Interviewer: An arginine in a loop of TsaE, a tRNA-modification protein from Eubacteriales, offers its backbone to a nanobody beside a patch of isoleucines.

The target is: MIGNNIGRNAKPDDVICLVGDLGVGKTIITKGIAEALRINENITSPTFTIVNEYEGVNLNLYHFDTYRIVDENEMWEIGFEEYLYKKGICVIEWADTIKNLIPKNSIWIYIEKDLSKGEEYRKITIEN

The starting nanobody is: EVQLVESGGGLVQAGGSLRLSCVASGITISDYLLAWYRQPPGNERDWVATIIAGLTFYADSVKGRFTVSRDNAKNTLYLQMNSLEPEDTATYYCWDIFRDIWGQGTLVTVSS

Computed backbone of the complex, before any changes:
Amino acid sequence: MIGNNIGRNAKPDDVICLVGDLGVGKTIITKGIAEALRINENITSPTFTIVNEYEGVNLNLYHFDTYRIVDENEMWEIGFEEYLYKKGICVIEWADTIKNLIPKNSIWIYIEKDLSKGEEYRKITIEN
Amino acid sequence: EVQLVESGGGLVQAGGSLRLSCVASGITISDYLLAWYRQPPGNERDWVATIIAGLTFYADSVKGRFTVSRDNAKNTLYLQMNSLEPEDTATYYCWDIFRDIWGQGTLVTVSS
């Protein structure tokens, strides 16, 4: 019996959380998602603006960087809860800083370096 | 060193099915962020499907007909292609998004 790890289709309002230190590749993953959404714009992390919006062919991308968030009220001020239901896909870098605001059914991707296995090595852990 | 090797291509009649395999070596597939692309004869590579953390994305042209899956025990990514059409004729490539590594490709020819 083969093929037991069939994924599920991405759908509106999916939330993908990326956790890892600077330079581990979080934005590279976001670029891969953006390409799958047929977004032709350059993807950059919105460290100061907190959120960037991108129009895709079928689904929009809402790309967050919450690195600078100290108080969860800052997320309220940008309308974070509204993005969760705008029928796009949310990709949140540094999502652990706002873990209390993240829906329980969100996808969590942890990215770690291990220099004992080379500078290009990355360990990726996925929790649903 | 990480390598990706595609297989399973061939000649198939329209309406038929084919399953492509992408075998990874040098790394465990569970650590991969992987995509399928295809290059029709005389054209540029075109995105087909992506799997990230168990979440799948499909090009509109293949949605409902193609399915991505993986078998961690065999370190293999699959692309199941059903209801094939002549427009699906292409060389199919798997791509490790994170490491920017491509396989050599496997040719699929769909005859009418």

How do they meet?

Designer: All structures and outcomes here are computed, so they are plausible but untested. Numbering runs sequentially along each chain, not by an antibody scheme. The binder's CDR2 pairs backbones with target Arg8 and Ala10, while CDR1 and CDR3 meet around target Ile29. Each mutant carries binder replacements and is compared with the parent, the best design so far.

Interviewer: Take I52T+G54Y. Binder Ile52 packs against target Ile33, and Gly54 bonds to Arg8's backbone. Is this predicted to give TsaE a stronger partner?

Designer: No, a far weaker one is predicted, with no reliable pose. Threonine may be too polar for its neighbor, or tyrosine too bulky.

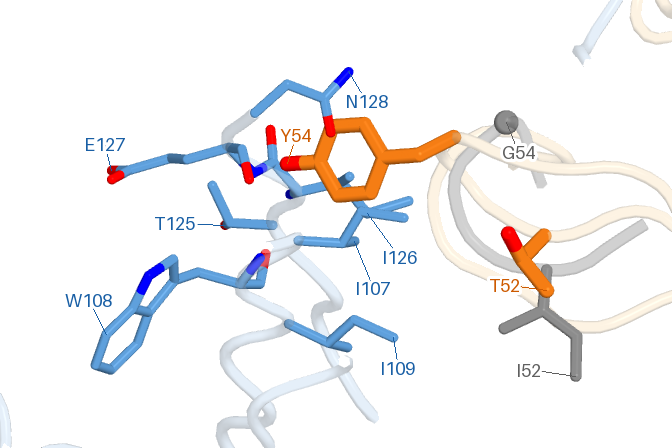
I52T+G54Y on the parent's pose near target Ile107 and Ile109, with old side chains gray, new ones orange and target residues blue. Only one of the repeated predictions is pictured each time, with dashes for its possible hydrogen bonds; only those that persist from model to model count as bonds in the text.

Interviewer: In I51V+G54L+L55E, Ile51 only grazes target Gly7, Gly54 pairs with Arg8, and Leu55 nestles among Arg8, Ala10, Ile16 and Ile107. Is this expected to be a weaker binder?

Designer: Yes, far weaker in the model, which cannot place it. I suspect the charge entering Leu55's greasy pocket, though nothing isolates it.

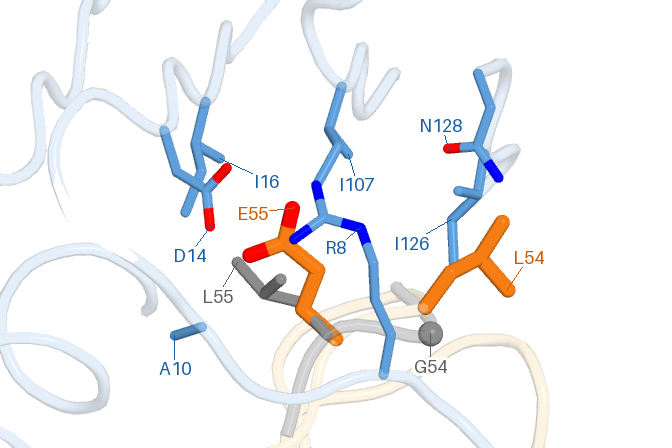
G54L and L55E on the parent's pose, near target Arg8, Ile16 and Ile107.

Interviewer: I51R+L55V+F98L alters Ile51 and Leu55 again, plus Phe98, which covers target Gly25, Ile28, Ile29 and Arg122. Upgrade or downgrade?

Designer: A large predicted downgrade, without a credible complex. Shrinking two hydrophobic anchors may leave gaps, and the added arginine could also interfere.

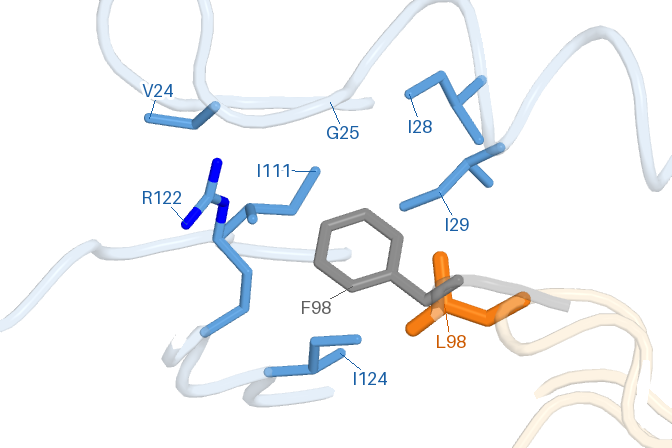
F98L beside target Ile28, Ile29 and Arg122.

Interviewer: L33T+G54A+L55Y changes Leu33, which touches target Ile29 and Ile124, along with Gly54 at Arg8 and Leu55 in its pocket. Is its predicted binding weaker or stronger?

Designer: Much weaker, by prediction, and no dependable pose emerges. Threonine offers less hydrophobic surface, and tyrosine may overfill the pocket.

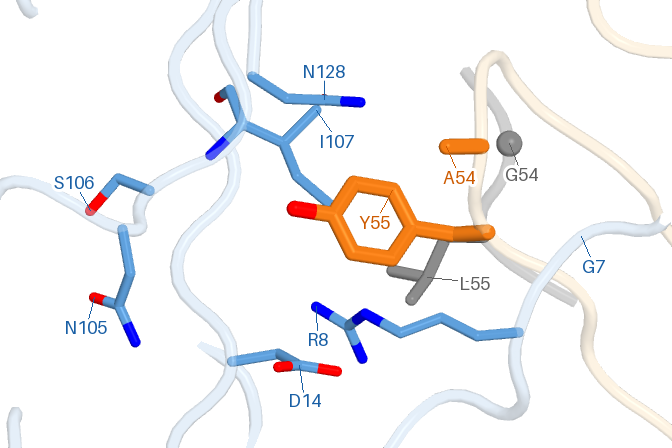
G54A and L55Y on the parent's pose, near target Arg8, Asp14 and Ile107.

Interviewer: Gly54 contributes only its backbone bond to target Arg8. Does G54I alone reduce predicted affinity?

Designer: No, it raises predicted affinity and becomes the parent. Ile54 keeps that bond and reaches target Ile107 and Asn128, apparently covering surface that glycine leaves bare. So the earlier losses need not reflect a requirement for glycine.

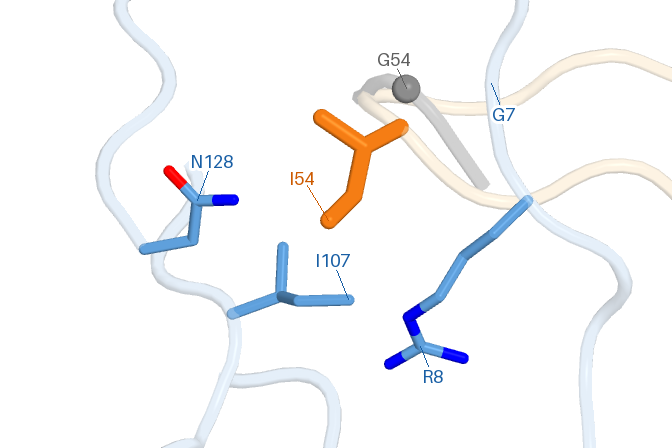
G54I beside target Arg8, Ile107 and Asn128.

Interviewer: In A53D+L55A, Ala53 rests on target Ile109 and Ile126, and Leu55's pocket now includes Asp14. Is modelled binding worse or better?

Designer: Far worse, by prediction, with no settled pose. Burying aspartate against isoleucines and hollowing out the pocket could each be costly.

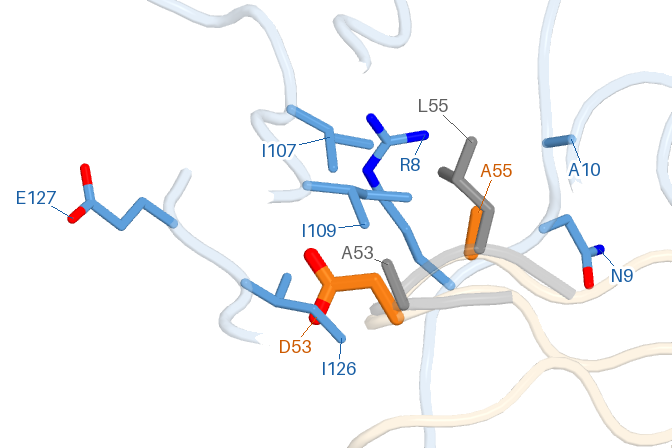
A53D+L55A on the parent's pose, near target Ile107, Ile109 and Ile126.

Interviewer: I54P replaces the isoleucine touching target Arg8, Ile107 and Asn128. Does the model give TsaE a stronger partner?

Designer: No, a weaker one is expected. Proline retains the Arg8 bond and Ile107 contact but misses Asn128, and binder Ala53 loses target Ile126. Its ring probably reaches less far and shifts the turn.

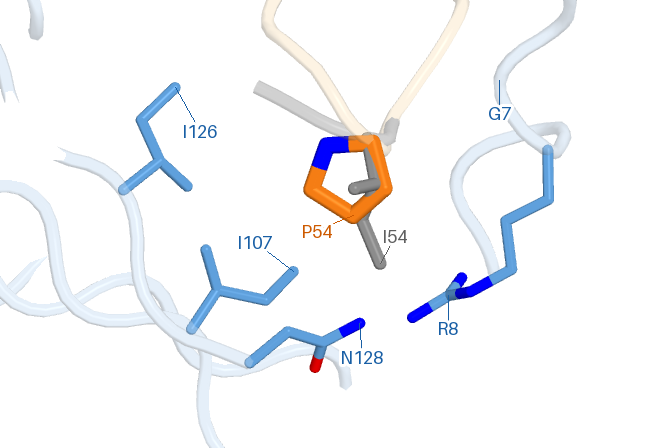
I54P near target Arg8, Ile107 and Asn128.

Interviewer: Next is Y32N+I52L+T56M. Tyr32 has no steady contact, Ile52 meets target Ile33, and Thr56 touches Gly7 and hydrogen-bonds to Arg8, Asn9 and Ala10. Does computed binding weaken?

Designer: Yes, greatly, in the model. Asn32 brushes target Ile124, Leu52 adds Ile29, and Met56 keeps the backbone pairing but drops threonine's other hydrogen bonds. Binder Ser69 leaves target Ile6. These contacts don't clearly explain so large a loss.

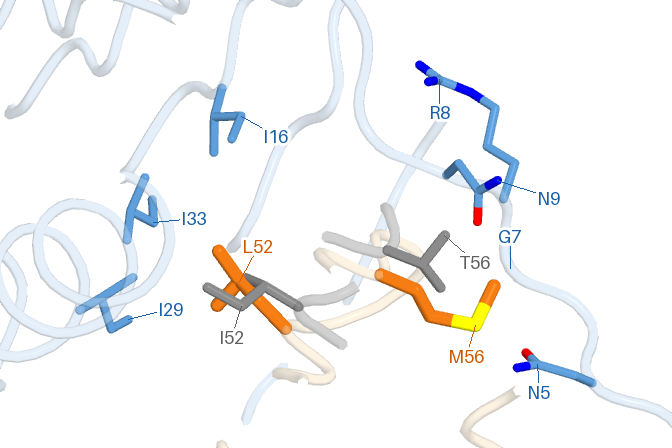
I52L and T56M near target Arg8, Asn9, Ile29 and Ile33.

Interviewer: And I52W alone, at that contact with target Ile33: upgrade or downgrade?

Designer: A steep predicted downgrade, with no trustworthy pose. Tryptophan is hydrophobic too, so the likely trouble is its size in a tight space.

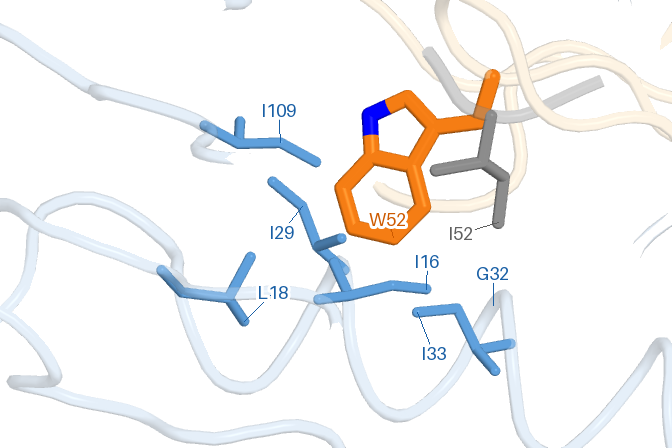
I52W on the parent's pose, among target Ile16, Ile29 and Ile33.

Interviewer: T56M+Y58W+I97L changes Thr56 along the target's Arg8 loop, Tyr58 against Asn9, and Ile97, which skims Ile28 and Gly32. Is the prediction weaker or stronger?

Designer: Stronger, most likely, so this is the new parent. Met56 packs against target Ile6 and Arg8 with its backbone bonds intact, Trp58 hydrogen-bonds to Asn9, and Leu97 stays peripheral. Binder Arg70 shifts its backbone bond from target Asn5 to Asn4. Tryptophan may take over threonine's hold on Asn9, but the credit is unresolved.

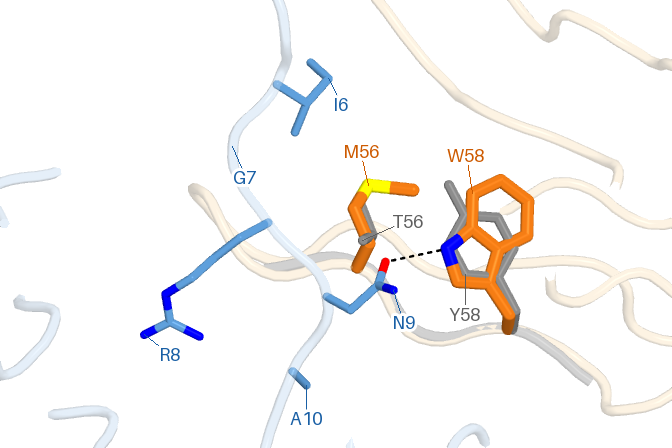
T56M and Y58W beside target Ile6, Arg8 and Asn9.

Interviewer: Asp31 now touches target Ile124, and Leu55 still sits by Ile16 and Ile107. Does D31L+L55W reduce the expected affinity?

Designer: Yes, predicted affinity falls sharply. Leu31 finds no steady partner. Trp55 gains target Val15 and Ile89 but loses Arg8, while binder Met56 loses target Ile6. The larger ring may displace CDR2 despite its new contacts.

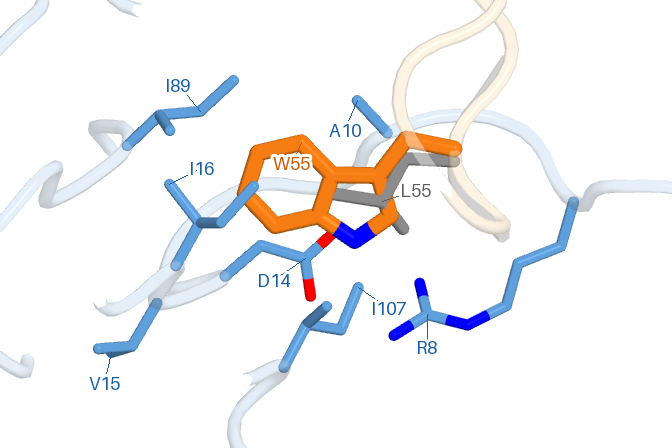
L55W among target Val15, Ile16, Ile89 and Ile107.

Interviewer: Would L33Y+I52E make predicted binding worse or better? Leu33 lies against target Ile29 and Ile124, and Ile52 against Ile33.

Designer: Much worse, the model suggests, and it finds no convincing arrangement. A glutamate among isoleucines is the likelier problem, though tyrosine's hydroxyl may also be unwelcome.

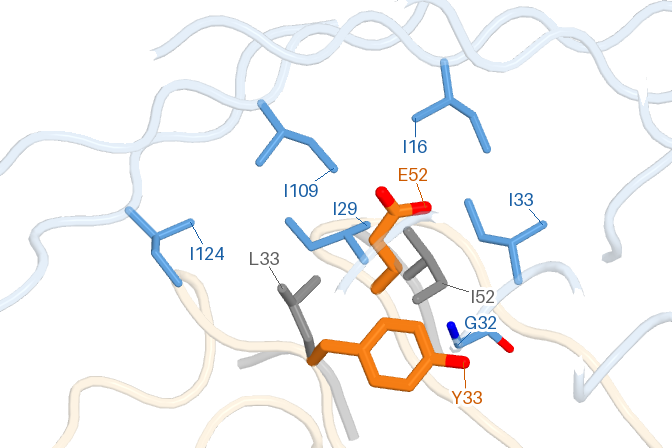
L33Y+I52E on the parent's pose, near target Ile29, Ile33 and Ile124.

Interviewer: D31R+L97E puts arginine at the contact with target Ile124, and glutamate where leucine grazes Ile28 and Gly32. Is a stronger partner expected?

Designer: No, a far weaker one is predicted, with the pose uncertain. Those light contacts explain little, though either new charge might sit badly beside nonpolar surface.

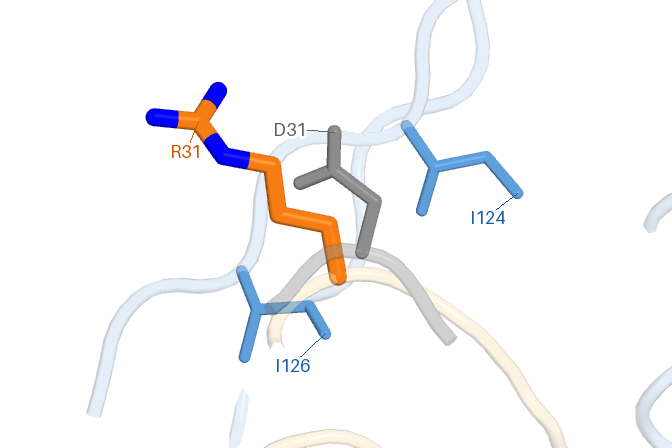
D31R on the parent's pose, near target Ile124 and Ile126.

Interviewer: M56T+W58Y+F98L restores two starting residues and shrinks Phe98. Met56 touches target Ile6 and Arg8, Trp58 bonds to Asn9, and Phe98 spans the patch around Ile29. Is it modelled as a weaker binder?

Designer: Yes, weaker in the prediction. Thr56 regains its hydrogen bonds, but Tyr58 merely packs against target Asn9, and Leu98 misses Ile29. Losing either larger aromatic could account for it.

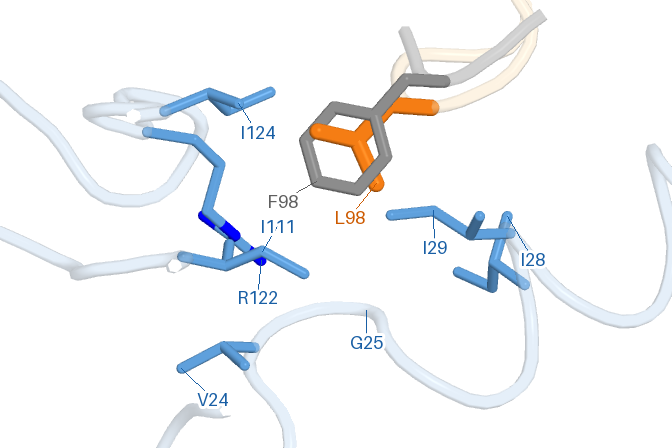
F98L near target Ile28, Ile29 and Ile124.

Interviewer: Is D31H, again at the contact with target Ile124, an upgrade or a downgrade?

Designer: Neither; the model shows a sideways move, so the parent stays. His31 makes no lasting contact, suggesting that the touch on Ile124 is dispensable.

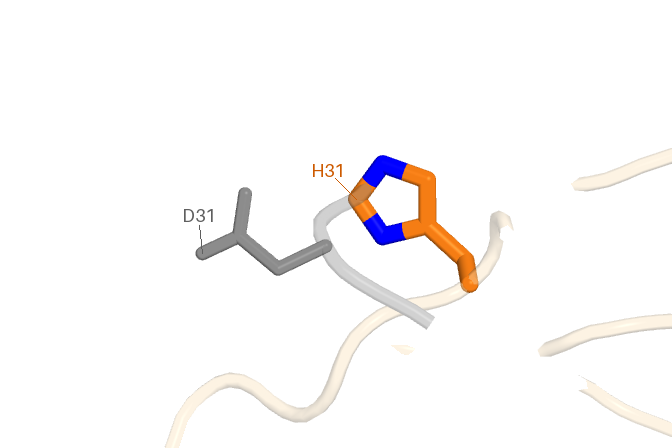
D31H with the old binder laid onto the new pose, and no target residue near enough to draw.

Interviewer: L55K+L97D changes the leucine by target Ile16 and Ile107, and the one skimming Ile28 and Gly32. Is expected binding weaker or stronger?

Designer: Far weaker, most likely, with no reliable placement. Target Asp14 is nearby, but probably cannot compensate for burying lysine. The acid at binder position 97 is also suspect.

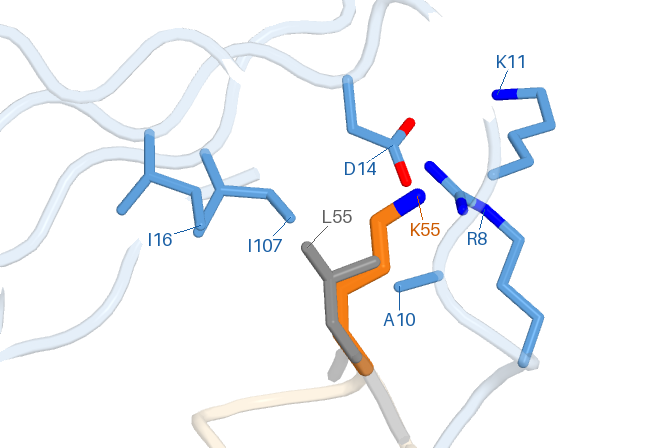
L55K on the parent's pose, near target Asp14, Ile16 and Ile107.

Interviewer: Met56 packs against target Ile6 and Arg8. Does M56T by itself reduce computed affinity?

Designer: No, predicted affinity stays about the same, and the parent keeps methionine. Threonine loses that packing but preserves the backbone bonds to target Arg8 and Ala10, which seem to be what matters. That points to Trp58 or Leu97 for the earlier gain.

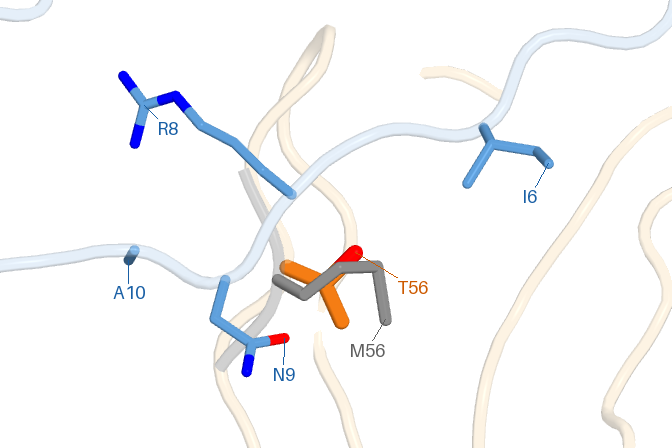
M56T beside target Ile6, Arg8 and Ala10.

Interviewer: In Y32N+L33F, Tyr32 lacks a steady partner and Leu33 touches target Ile29 and Ile124. Worse or better?

Designer: Better, by prediction, and both replacements carry forward. Phe33 keeps those contacts and adds target Ile109, while Asn32 just brushes Ile126. Binder Asp31 and Phe98 lose target Ile124. The ring plausibly fills the patch more fully, though neither replacement appears alone.

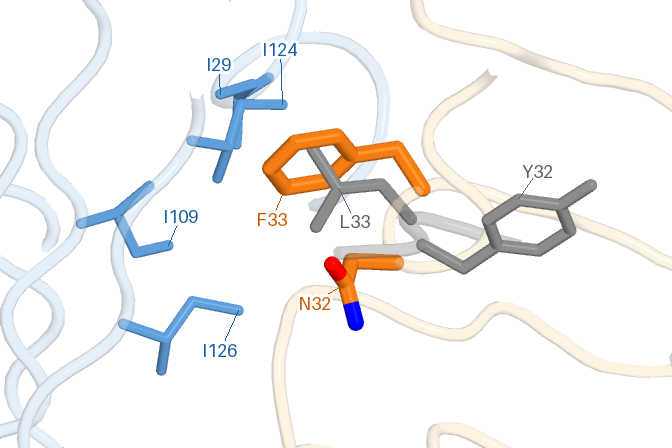
Y32N+L33F near target Ile29, Ile109, Ile124 and Ile126.

Interviewer: A53V+M56P+L97F changes Ala53 on target Ile109 and Ile126, Met56 paired with Arg8 and Ala10, and Leu97, now against Gly32. Is TsaE predicted to get a stronger partner?

Designer: No, a much weaker one is expected, without a believable pose. Proline lacks the backbone NH that the pairing probably needs, and valine or phenylalanine may crowd their neighbors.

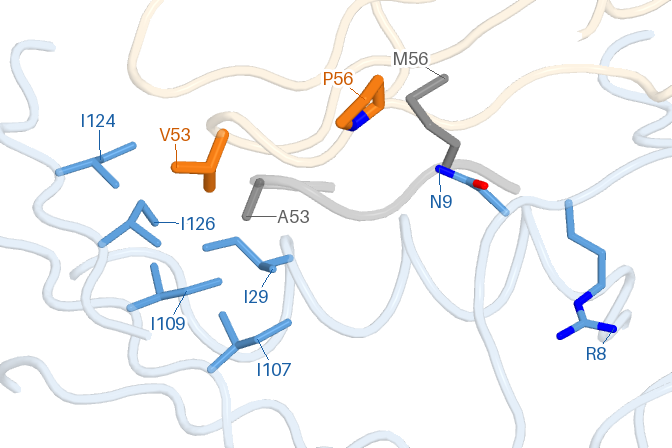
A53V and M56P near target Arg8, Asn9, Ile109 and Ile126.

Interviewer: Which design comes out best?

Designer: The one with Y32N+L33F+G54I+T56M+Y58W+I97L. It is predicted to bind far better than the start, with a confidently modelled interface.

Its sequence is: EVQLVESGGGLVQAGGSLRLSCVASGITISDNFLAWYRQPPGNERDWVATIIAILMFWADSVKGRFTVSRDNAKNTLYLQMNSLEPEDTATYYCWDLFRDIWGQGTLVTVSS

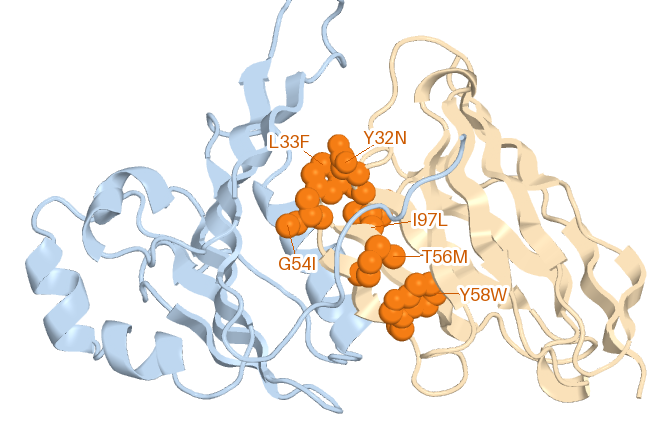
The final complex, with the target pale blue, the binder pale orange and changed side chains as orange spheres.

Interviewer: What does this target want from a binder?

Designer: The predictions favor backbone pairing from binder positions 54 and 56 to the target's Arg8 loop, surrounded by closely fitted hydrophobic side chains. In CDR2 that means Ile52, a small Ala53, Ile54 reaching target Ile107, Leu55 in its pocket and Phe57 against target Ala36 and Leu37. Position 56 accepts methionine or threonine, and Trp58 offers target Asn9 a hydrogen bond. Binder Phe33 and Phe98 cover the patch around target Ile29.

They disfavor tryptophan at binder position 52 and proline at 54. Less certainly, since these come in combinations, avoid proline at 56, larger or smaller side chains at 55, and charges at 52, 53, 55 or 97.